Target, a DNA-packaging protein: MSGMETVLTDTVKGSMRILSKSAVIENDINNMIAAAKQDLSVSGVKKIDETDALIIRAITLFVKSEMNYQNRGEQYRQSYELQKQSLCLAGDYNTEEG

Starting minibinder, 79 residues: GNRMVQIRIKRLTRRKIRRLDRLIEEFDVAGYWPDDDPNAVTLLFDGADADAEVTVDGVTYRVSPENRRKVERIYALLQ

Structure prediction before any mutation:
Amino acid sequence: MSGMETVLTDTVKGSMRILSKSAVIENDINNMIAAAKQDLSVSGVKKIDETDALIIRAITLFVKSEMNYQNRGEQYRQSYELQKQSLCLAGDYNTEEG
Amino acid sequence: GNRMVQIRIKRLTRRKIRRLDRLIEEFDVAGYWPDDDPNAVTLLFDGADADAEVTVDGVTYRVSPENRRKVERIYALLQ
């Protein structure tokens, strides 16, 4: 049961107007979300809070990039990298308590 | 794990895109969005049971037999 990640998953799906409840599609999106979280962590972002607006934005940009959404994957990747850099420099995000 | 399948249909006129917009819900696709090319659209399908193949604009995709039929019907309507 994947209910714990349903809100973030639904938010990411909604940003791309994906309405399907297919387990295959949701699992693929959840794997991309997990990859985004790992990339943020490796880069130095400590506060990876799924309810935080900037974390949600970063994850959404990452997923849109990975899917080449609207054939704008490169632009989404650039936006993701900028958001990640900002998070790495912000004190609220580069400590465990945020 | 199983993957999503994104199928891009290119070289569409505005009339064909409007026709697809009117009819897309009948085909029960998982997602559908316009492209940065105004003459292209992307269709989203789940990739489960991908025992069949379909070729669209020279690109071959692995899909379920059911999704192959959906893609073939959509593609035929747009050509």
């Amino acid at each position: 049961m994947s209910g714990m990640e349903t809100v973030l998953t639904d938010t990411v799906k909604g940003s791309m107007r994906i309405l399907s409840k297919s387990a295959v599609i949701e699992n693929d999106i959840n794997n991309m979300i997990a990859a985004a979280k790992q990339d943020l962590s490796v880069s130095g972002v400590k506060k990876i809070d799924e309810t935080d607006a900037l974390i949600i934005r970063a994850i959404t940009l990452f997923v849109k990039s990975e899917m080449n959404y609207q054939n704008r994957g490169e632009q989404y990747r650039q936006s993701y990298e900028l958001q990640k850099q900002s998070l790495c420099l912000a004190g609220d995000y580069n400590t465990e308590e945020g | 794990g199983n993957r999503m399948v994104q199928i891009r249909i290119k070289r569409l006129t505005r009339r064909k895109i409007r026709r697809l917009d009117r009819l897309i819900e009948e085909f029960d696709v998982a997602g559908y969005w316009p492209d940065d090319d105004p003459n292209a659209v992307t269709l989203l399908f789940d990739g489960a049971d991908a025992d069949a193949e379909v070729t669209v604009d020279g690109v071959t995709y692995r899909v379920s037999p059911e999704n192959r039929r959906k893609v073939e019907r959509i593609y035929a309507l747009l050509q």

The site comprised two target loops, R17 to S22 and N68 to N71, and the adjoining helices. Initially, binder M4 lay against target I25, D28, I29 and M67, while binder W33 and L44 covered target I18. Binder Q6, D36 and D46 hydrogen-bonded to target M67, Q70 and S22, respectively. All structures and binding changes here were computed, not measured. Each candidate carried binder mutations and was compared with its parent, the best design so far, called the reference.

## Candidate 1: N2I/M4Q

Binder N2 had no stable partner, whereas M4, on the first strand, rested against target I25, D28, I29 and M67. Modelling N2I/M4Q suggested poorer binding. The binder could not be placed reliably, but a polar glutamine probably suited this largely hydrophobic patch less well than methionine.

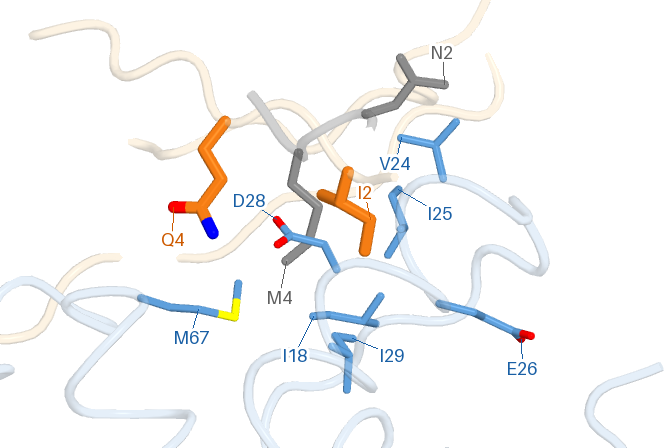
N2I/M4Q laid onto the reference pose near target I25, D28 and M67, with old side chains gray, new ones orange and target residues blue. Each close-up shows one of several predicted models, with close polar atoms joined by dashes; the text goes by what most predictions agree on, which may be fewer bonds.

## Candidate 2: N2F/E53T

Neither binder N2 nor E53, on the third strand, touched the target consistently. Carrying N2F/E53T, the binder was predicted to be impaired in binding. Its placement was uncertain, and the original contacts offered no explanation.

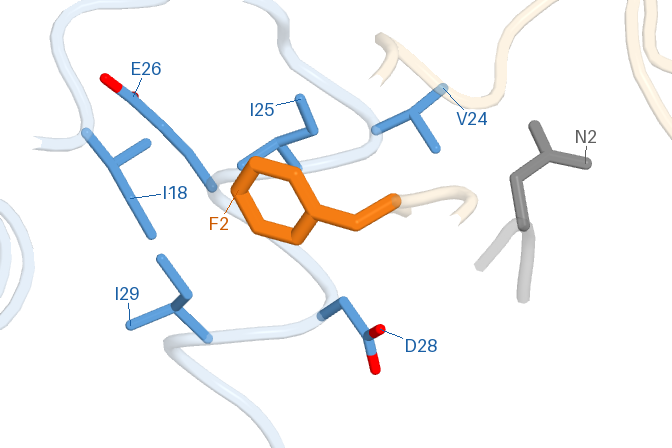
N2F laid onto the reference pose near target V24, I25 and D28.

## Candidate 3: A30L/D36V

In the binder's interface loop, A30 grazed target I18, L19, S20 and I25, while D36 made a backbone hydrogen bond with target Q70 and touched N71. The computed outcome of A30L/D36V was a loss of binding. No dependable pose emerged; leucine may have been too bulky, or valine may have disturbed the loop.

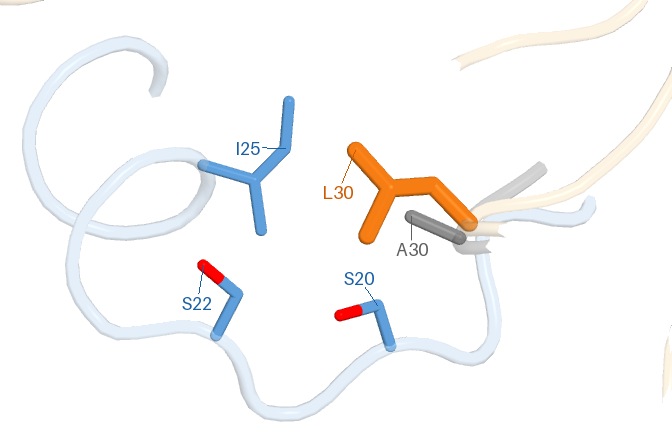
A30L with target S20, S22 and I25.

## Candidate 4: R3L/A30S

Binder R3 only brushed target V24 and D28, and A30 sat loosely by target I18 to S20 and I25. The binder bearing R3L/A30S was expected to engage less tightly than the reference. The pose was unresolved, though a hydroxyl at position 30 might have been costly among mostly nonpolar neighbours.

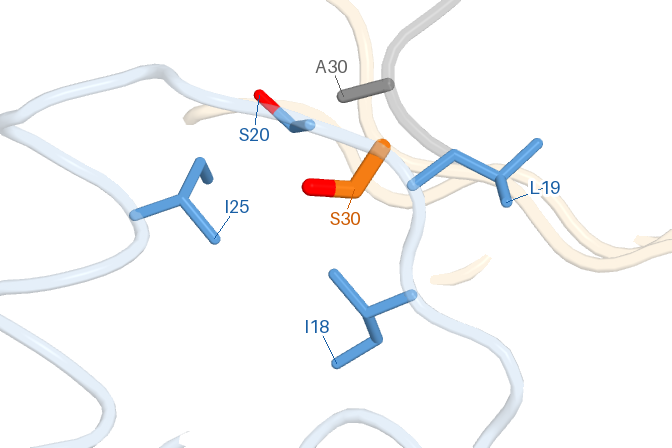
A30S with target I18, L19, S20 and I25.

## Candidate 5: D35P/D46P

Binder D35 skimmed target Q70 and N71; D46, on the second strand, hydrogen-bonded to target S22 and contacted V24 and I25. D35P/D46P compromised predicted affinity and left no trustworthy pose. Proline lacks both the carboxylate and a backbone NH, so it could have removed that bond and distorted the strand.

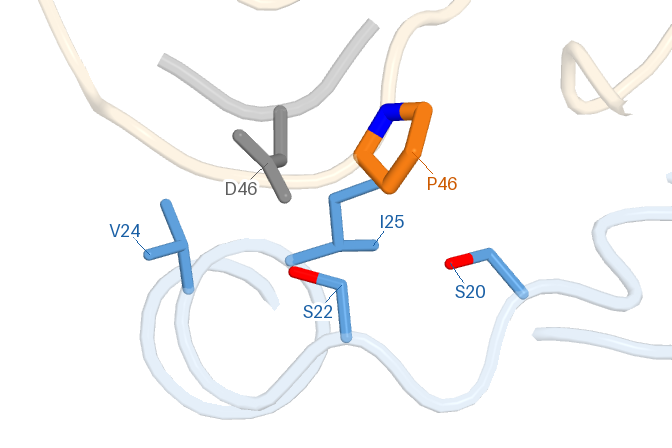
D46P laid onto the reference pose near target S22, V24 and I25.

## Candidate 6: I24L/G31A

Binder I24, in the first helix, and G31, in the interface loop, had no persistent target contacts. Modelling I24L/G31A suggested far better binding, and this became the reference.

The pose shifted. Both new side chains met target L19, and A31 also formed a backbone-to-backbone hydrogen bond with it. Binder M4 gained target M32, binder Y32 gained target Y69, and binder V29 made a backbone hydrogen bond to target S20. In exchange, binder W33 lost its packing against target Y69 and Q70, and binder L44 left target I18. Leucine and alanine plausibly formed a hydrophobic seat for target L19, with alanine also stiffening the loop, but neither mutation was tested alone.

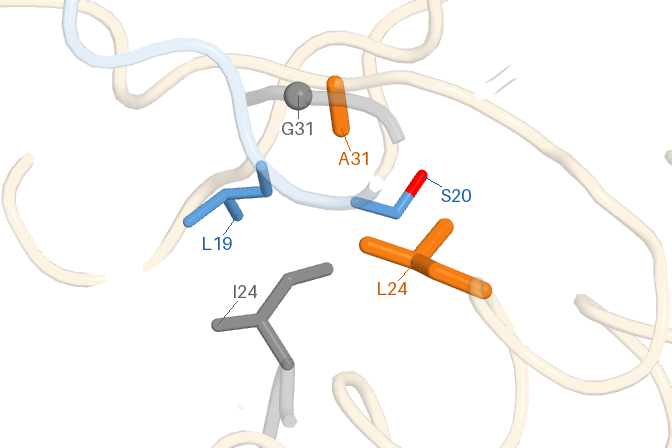
I24L/G31A with target L19 and S20.

## Candidate 7: R11G/I17K

Binder R11, in a loop, and I17, in the first helix, lay outside the interface. Carrying R11G/I17K, the binder improved in predicted binding, and both mutations were kept. Neither new residue engaged the target, so contacts did not explain the gain.

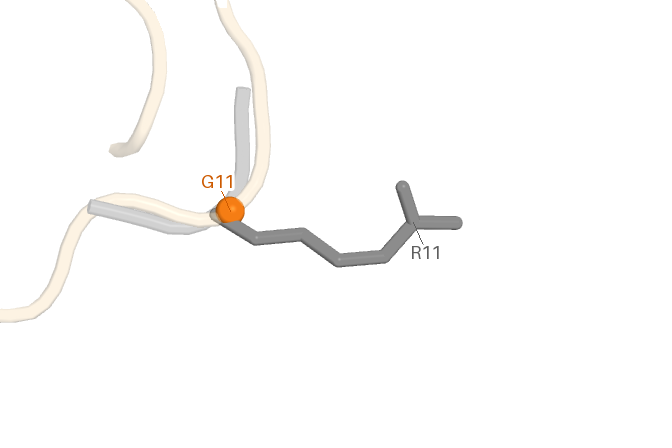
R11G, with no target residue near enough to draw.

## Candidate 8: L24F/Y32F

Binder L24 leaned on target L19; Y32 lay against target Y69 and Q70 and hydrogen-bonded to the Q70 backbone. The computed outcome of L24F/Y32F was a large loss of binding. Both phenylalanines kept those neighbours, and binder L44 regained target I18, but the hydrogen bond disappeared with the tyrosine hydroxyl. That loss, extra bulk at position 24, or both were likely responsible.

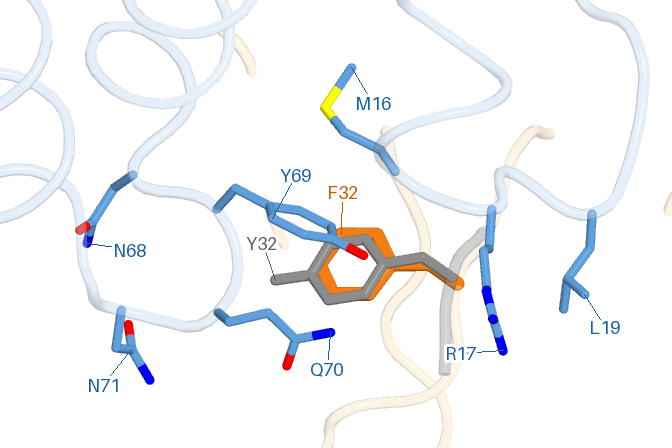
Y32F with target L19, Y69 and Q70.

## Candidate 9: N2R/E66R

Binder N2 and E66, the latter in the second helix, had no regular target partners. The binder bearing N2R/E66R was predicted to engage less tightly than the reference. The arginines found no partners either, leaving the decline unexplained.

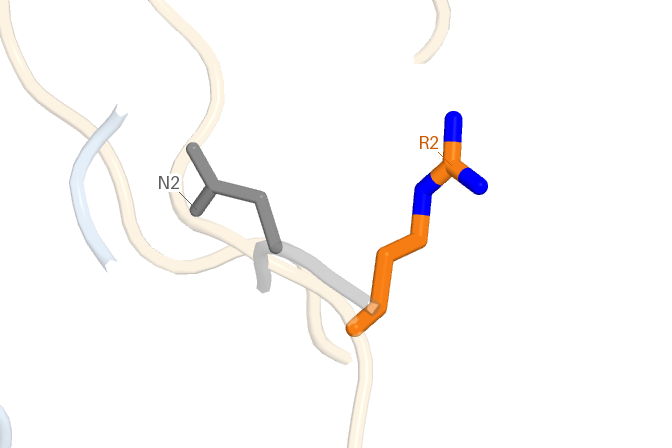
N2R, with the earlier binder laid onto the new pose and no target residue close enough to show.

## Candidate 10: D28K/P34D

In the binder loop, D28 rested on target S22 and P34 grazed target Q70. D28K/P34D left predicted affinity about the same and was not retained. K28 only skimmed target S20 to S22, and D34 stayed marginal. Binder D35 gained a salt bridge to target R17 and a hydrogen bond to Q70, while binder D36 paired with target R72. These bonds may have offset the looser packing, or contributed little in competition with water.

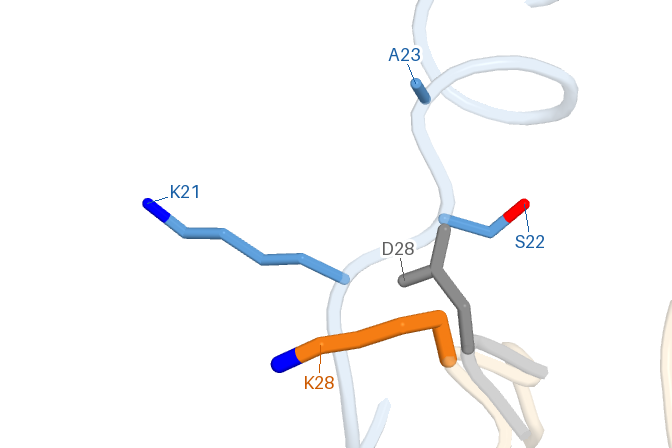
D28K with target K21, S22 and A23.

## Candidate 11: Q6L/W33Y

Binder Q6, on the first strand, hydrogen-bonded to the target N68 backbone; W33 covered target L19 and made a backbone hydrogen bond to Q70. Modelling Q6L/W33Y suggested poorer binding. L6 still touched target N68 and Y33 target L19, but both hydrogen bonds were gone, and nonpolar contact apparently could not replace them.

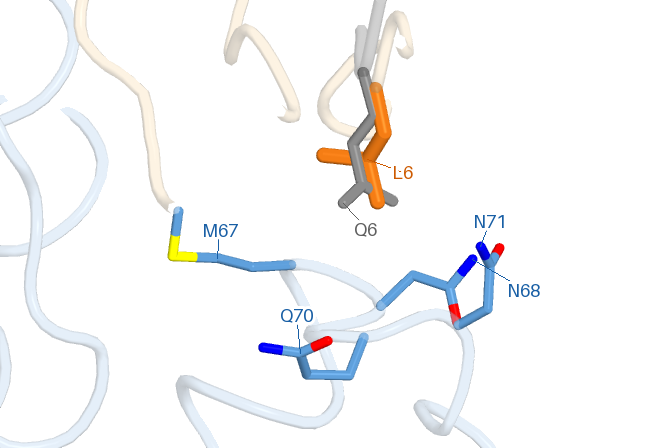
Q6L with target M67, N68, Q70 and N71.

## Candidate 12: L24I/A31G

Binder L24 and A31 both held target L19, and these mutations restored their starting identities. Carrying L24I/A31G, the binder was greatly impaired in predicted binding. I24 still reached target L19, and binder L44 gained target I25. G31 kept the backbone hydrogen bond to target L19 but lost the packing. This hinted that the alanine methyl mattered, although leucine's shape could also have contributed.

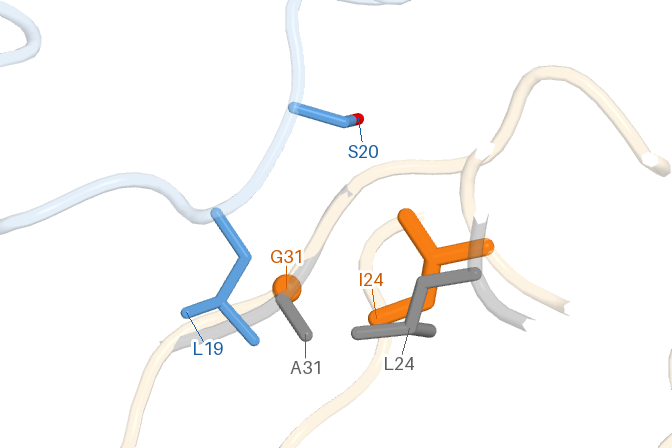
L24I/A31G with target L19 and S20.

## Candidate 13: N2F/D35V

Binder N2 remained unengaged, but D35 now lay against target Q70, made a backbone hydrogen bond to it and formed a salt bridge with target R72. The computed outcome of N2F/D35V was a large loss of binding, without a reliable pose. Losing the salt bridge was a plausible cause, though N2F had also appeared in an earlier losing pair.

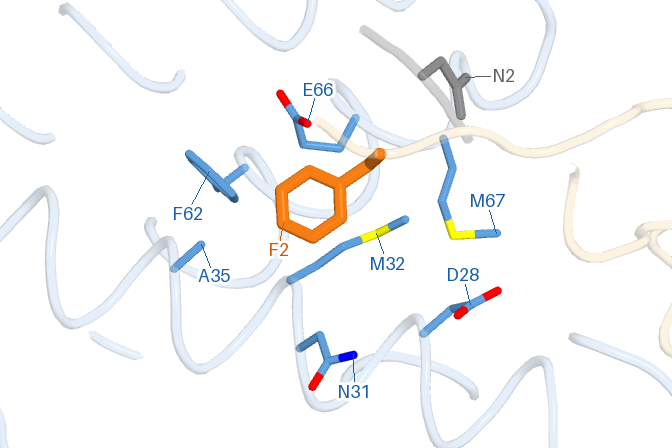
N2F laid onto the reference pose near target D28, M32 and M67.

## Candidate 14: A31I/Y32Q

Binder A31 sat against target L19, bonded backbone to backbone, and Y32 engaged target Y69 and Q70. The binder bearing A31I/Y32Q was expected to hold far less tightly than the reference. Its position was indeterminate. Isoleucine may have crowded the backbone pairing, while glutamine gave up the aromatic surface.

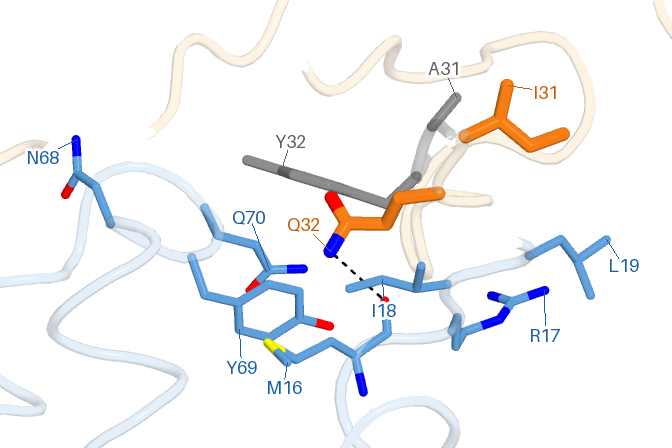
A31I/Y32Q with target I18, L19, Y69 and Q70.

## Candidate 15: R3S/M4I

Binder R3 had no lasting contact, while M4 touched target I25, D28, M32 and M67. R3S/M4I boosted predicted affinity and became the reference. S3 stayed free, and I4 kept all those partners except target I25, which binder L44 picked up. Binder V29 lost its bond to target S20. Isoleucine, hydrophobic and well suited to strands, may have fitted the patch with less flexibility, though R3S could have shared the credit.

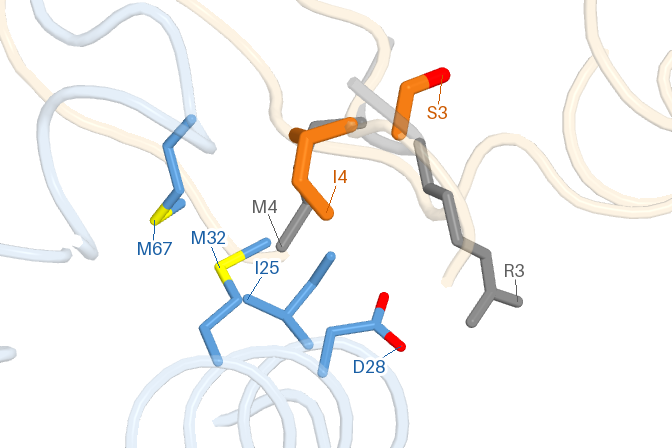
R3S/M4I with target I25, D28, M32 and M67.

## Candidate 16: I4R/A31I

Binder I4 contacted target D28, M32 and M67, and A31 paired with target L19. Modelling I4R/A31I suggested far poorer binding. In a different pose, R4 formed a salt bridge with target D28, while I31 had left target L19 and merely brushed M67. The charge pair apparently could not compensate for losing both hydrophobic anchors.

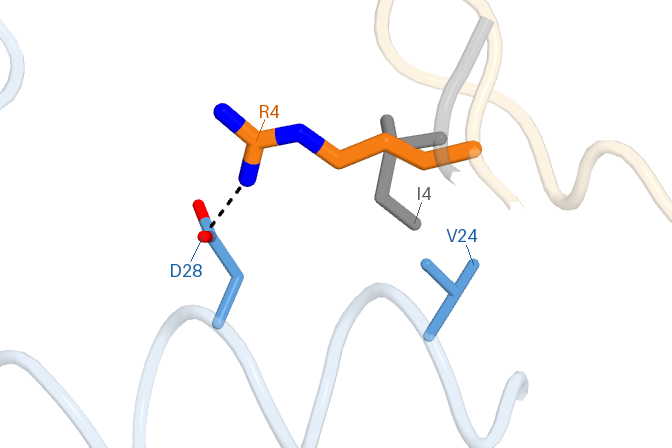
I4R near target V24 and D28, with the earlier binder laid onto the new pose.

## Candidate 17: P34T/D35Q

Binder P34 lightly touched target Q70, and D35 bonded to target Q70 and R72. Carrying P34T/D35Q, the binder was severely impaired in predicted binding. No convincing pose remained; removing proline may have loosened the loop, and neutral glutamine could not preserve the salt bridge.

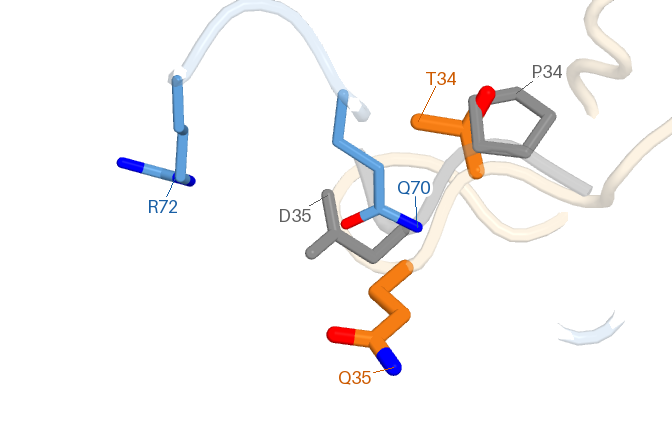
P34T/D35Q with target Q70 and R72.

## The final design

Candidate 15 was the best overall, carrying R3S/M4I/R11G/I17K/I24L/G31A. Its interface was confidently modelled, and its predicted binding was far better than that of the starting design.

Final sequence: GNSIVQIRIKGLTRRKKRRLDRLLEEFDVAAYWPDDDPNAVTLLFDGADADAEVTVDGVTYRVSPENRRKVERIYALLQ

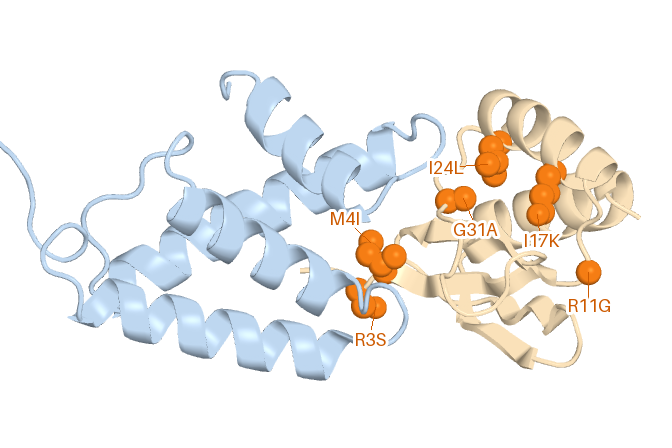
The final complex, with the target pale blue, the binder pale orange and side chains differing from the start as orange spheres.

The predictions favored a binder that covered two hydrophobic features. Target L19 was enclosed by binder L24, W33 and a small A31 that allowed backbone pairing. The helical patch took aliphatic side chains, with binder I4 on target M32 and M67, and binder A30 and L44 on target I25. Polar groups secured the other target loop: the binder Q6 amide and Y32 hydroxyl bonded to the backbones of target N68 and Q70, respectively, and acidic D35 paired with target R72.

Because mutations came in pairs, individual preferences remained inferences. The predictions argued against polar or charged residues at binder position 4, glycine or a bulky branched residue at 31, phenylalanine at 24, and giving up the hydrogen-bonding groups at 6 and 32 or the charge at 35. Candidates that gained salt bridges while giving up packing brought no predicted improvement.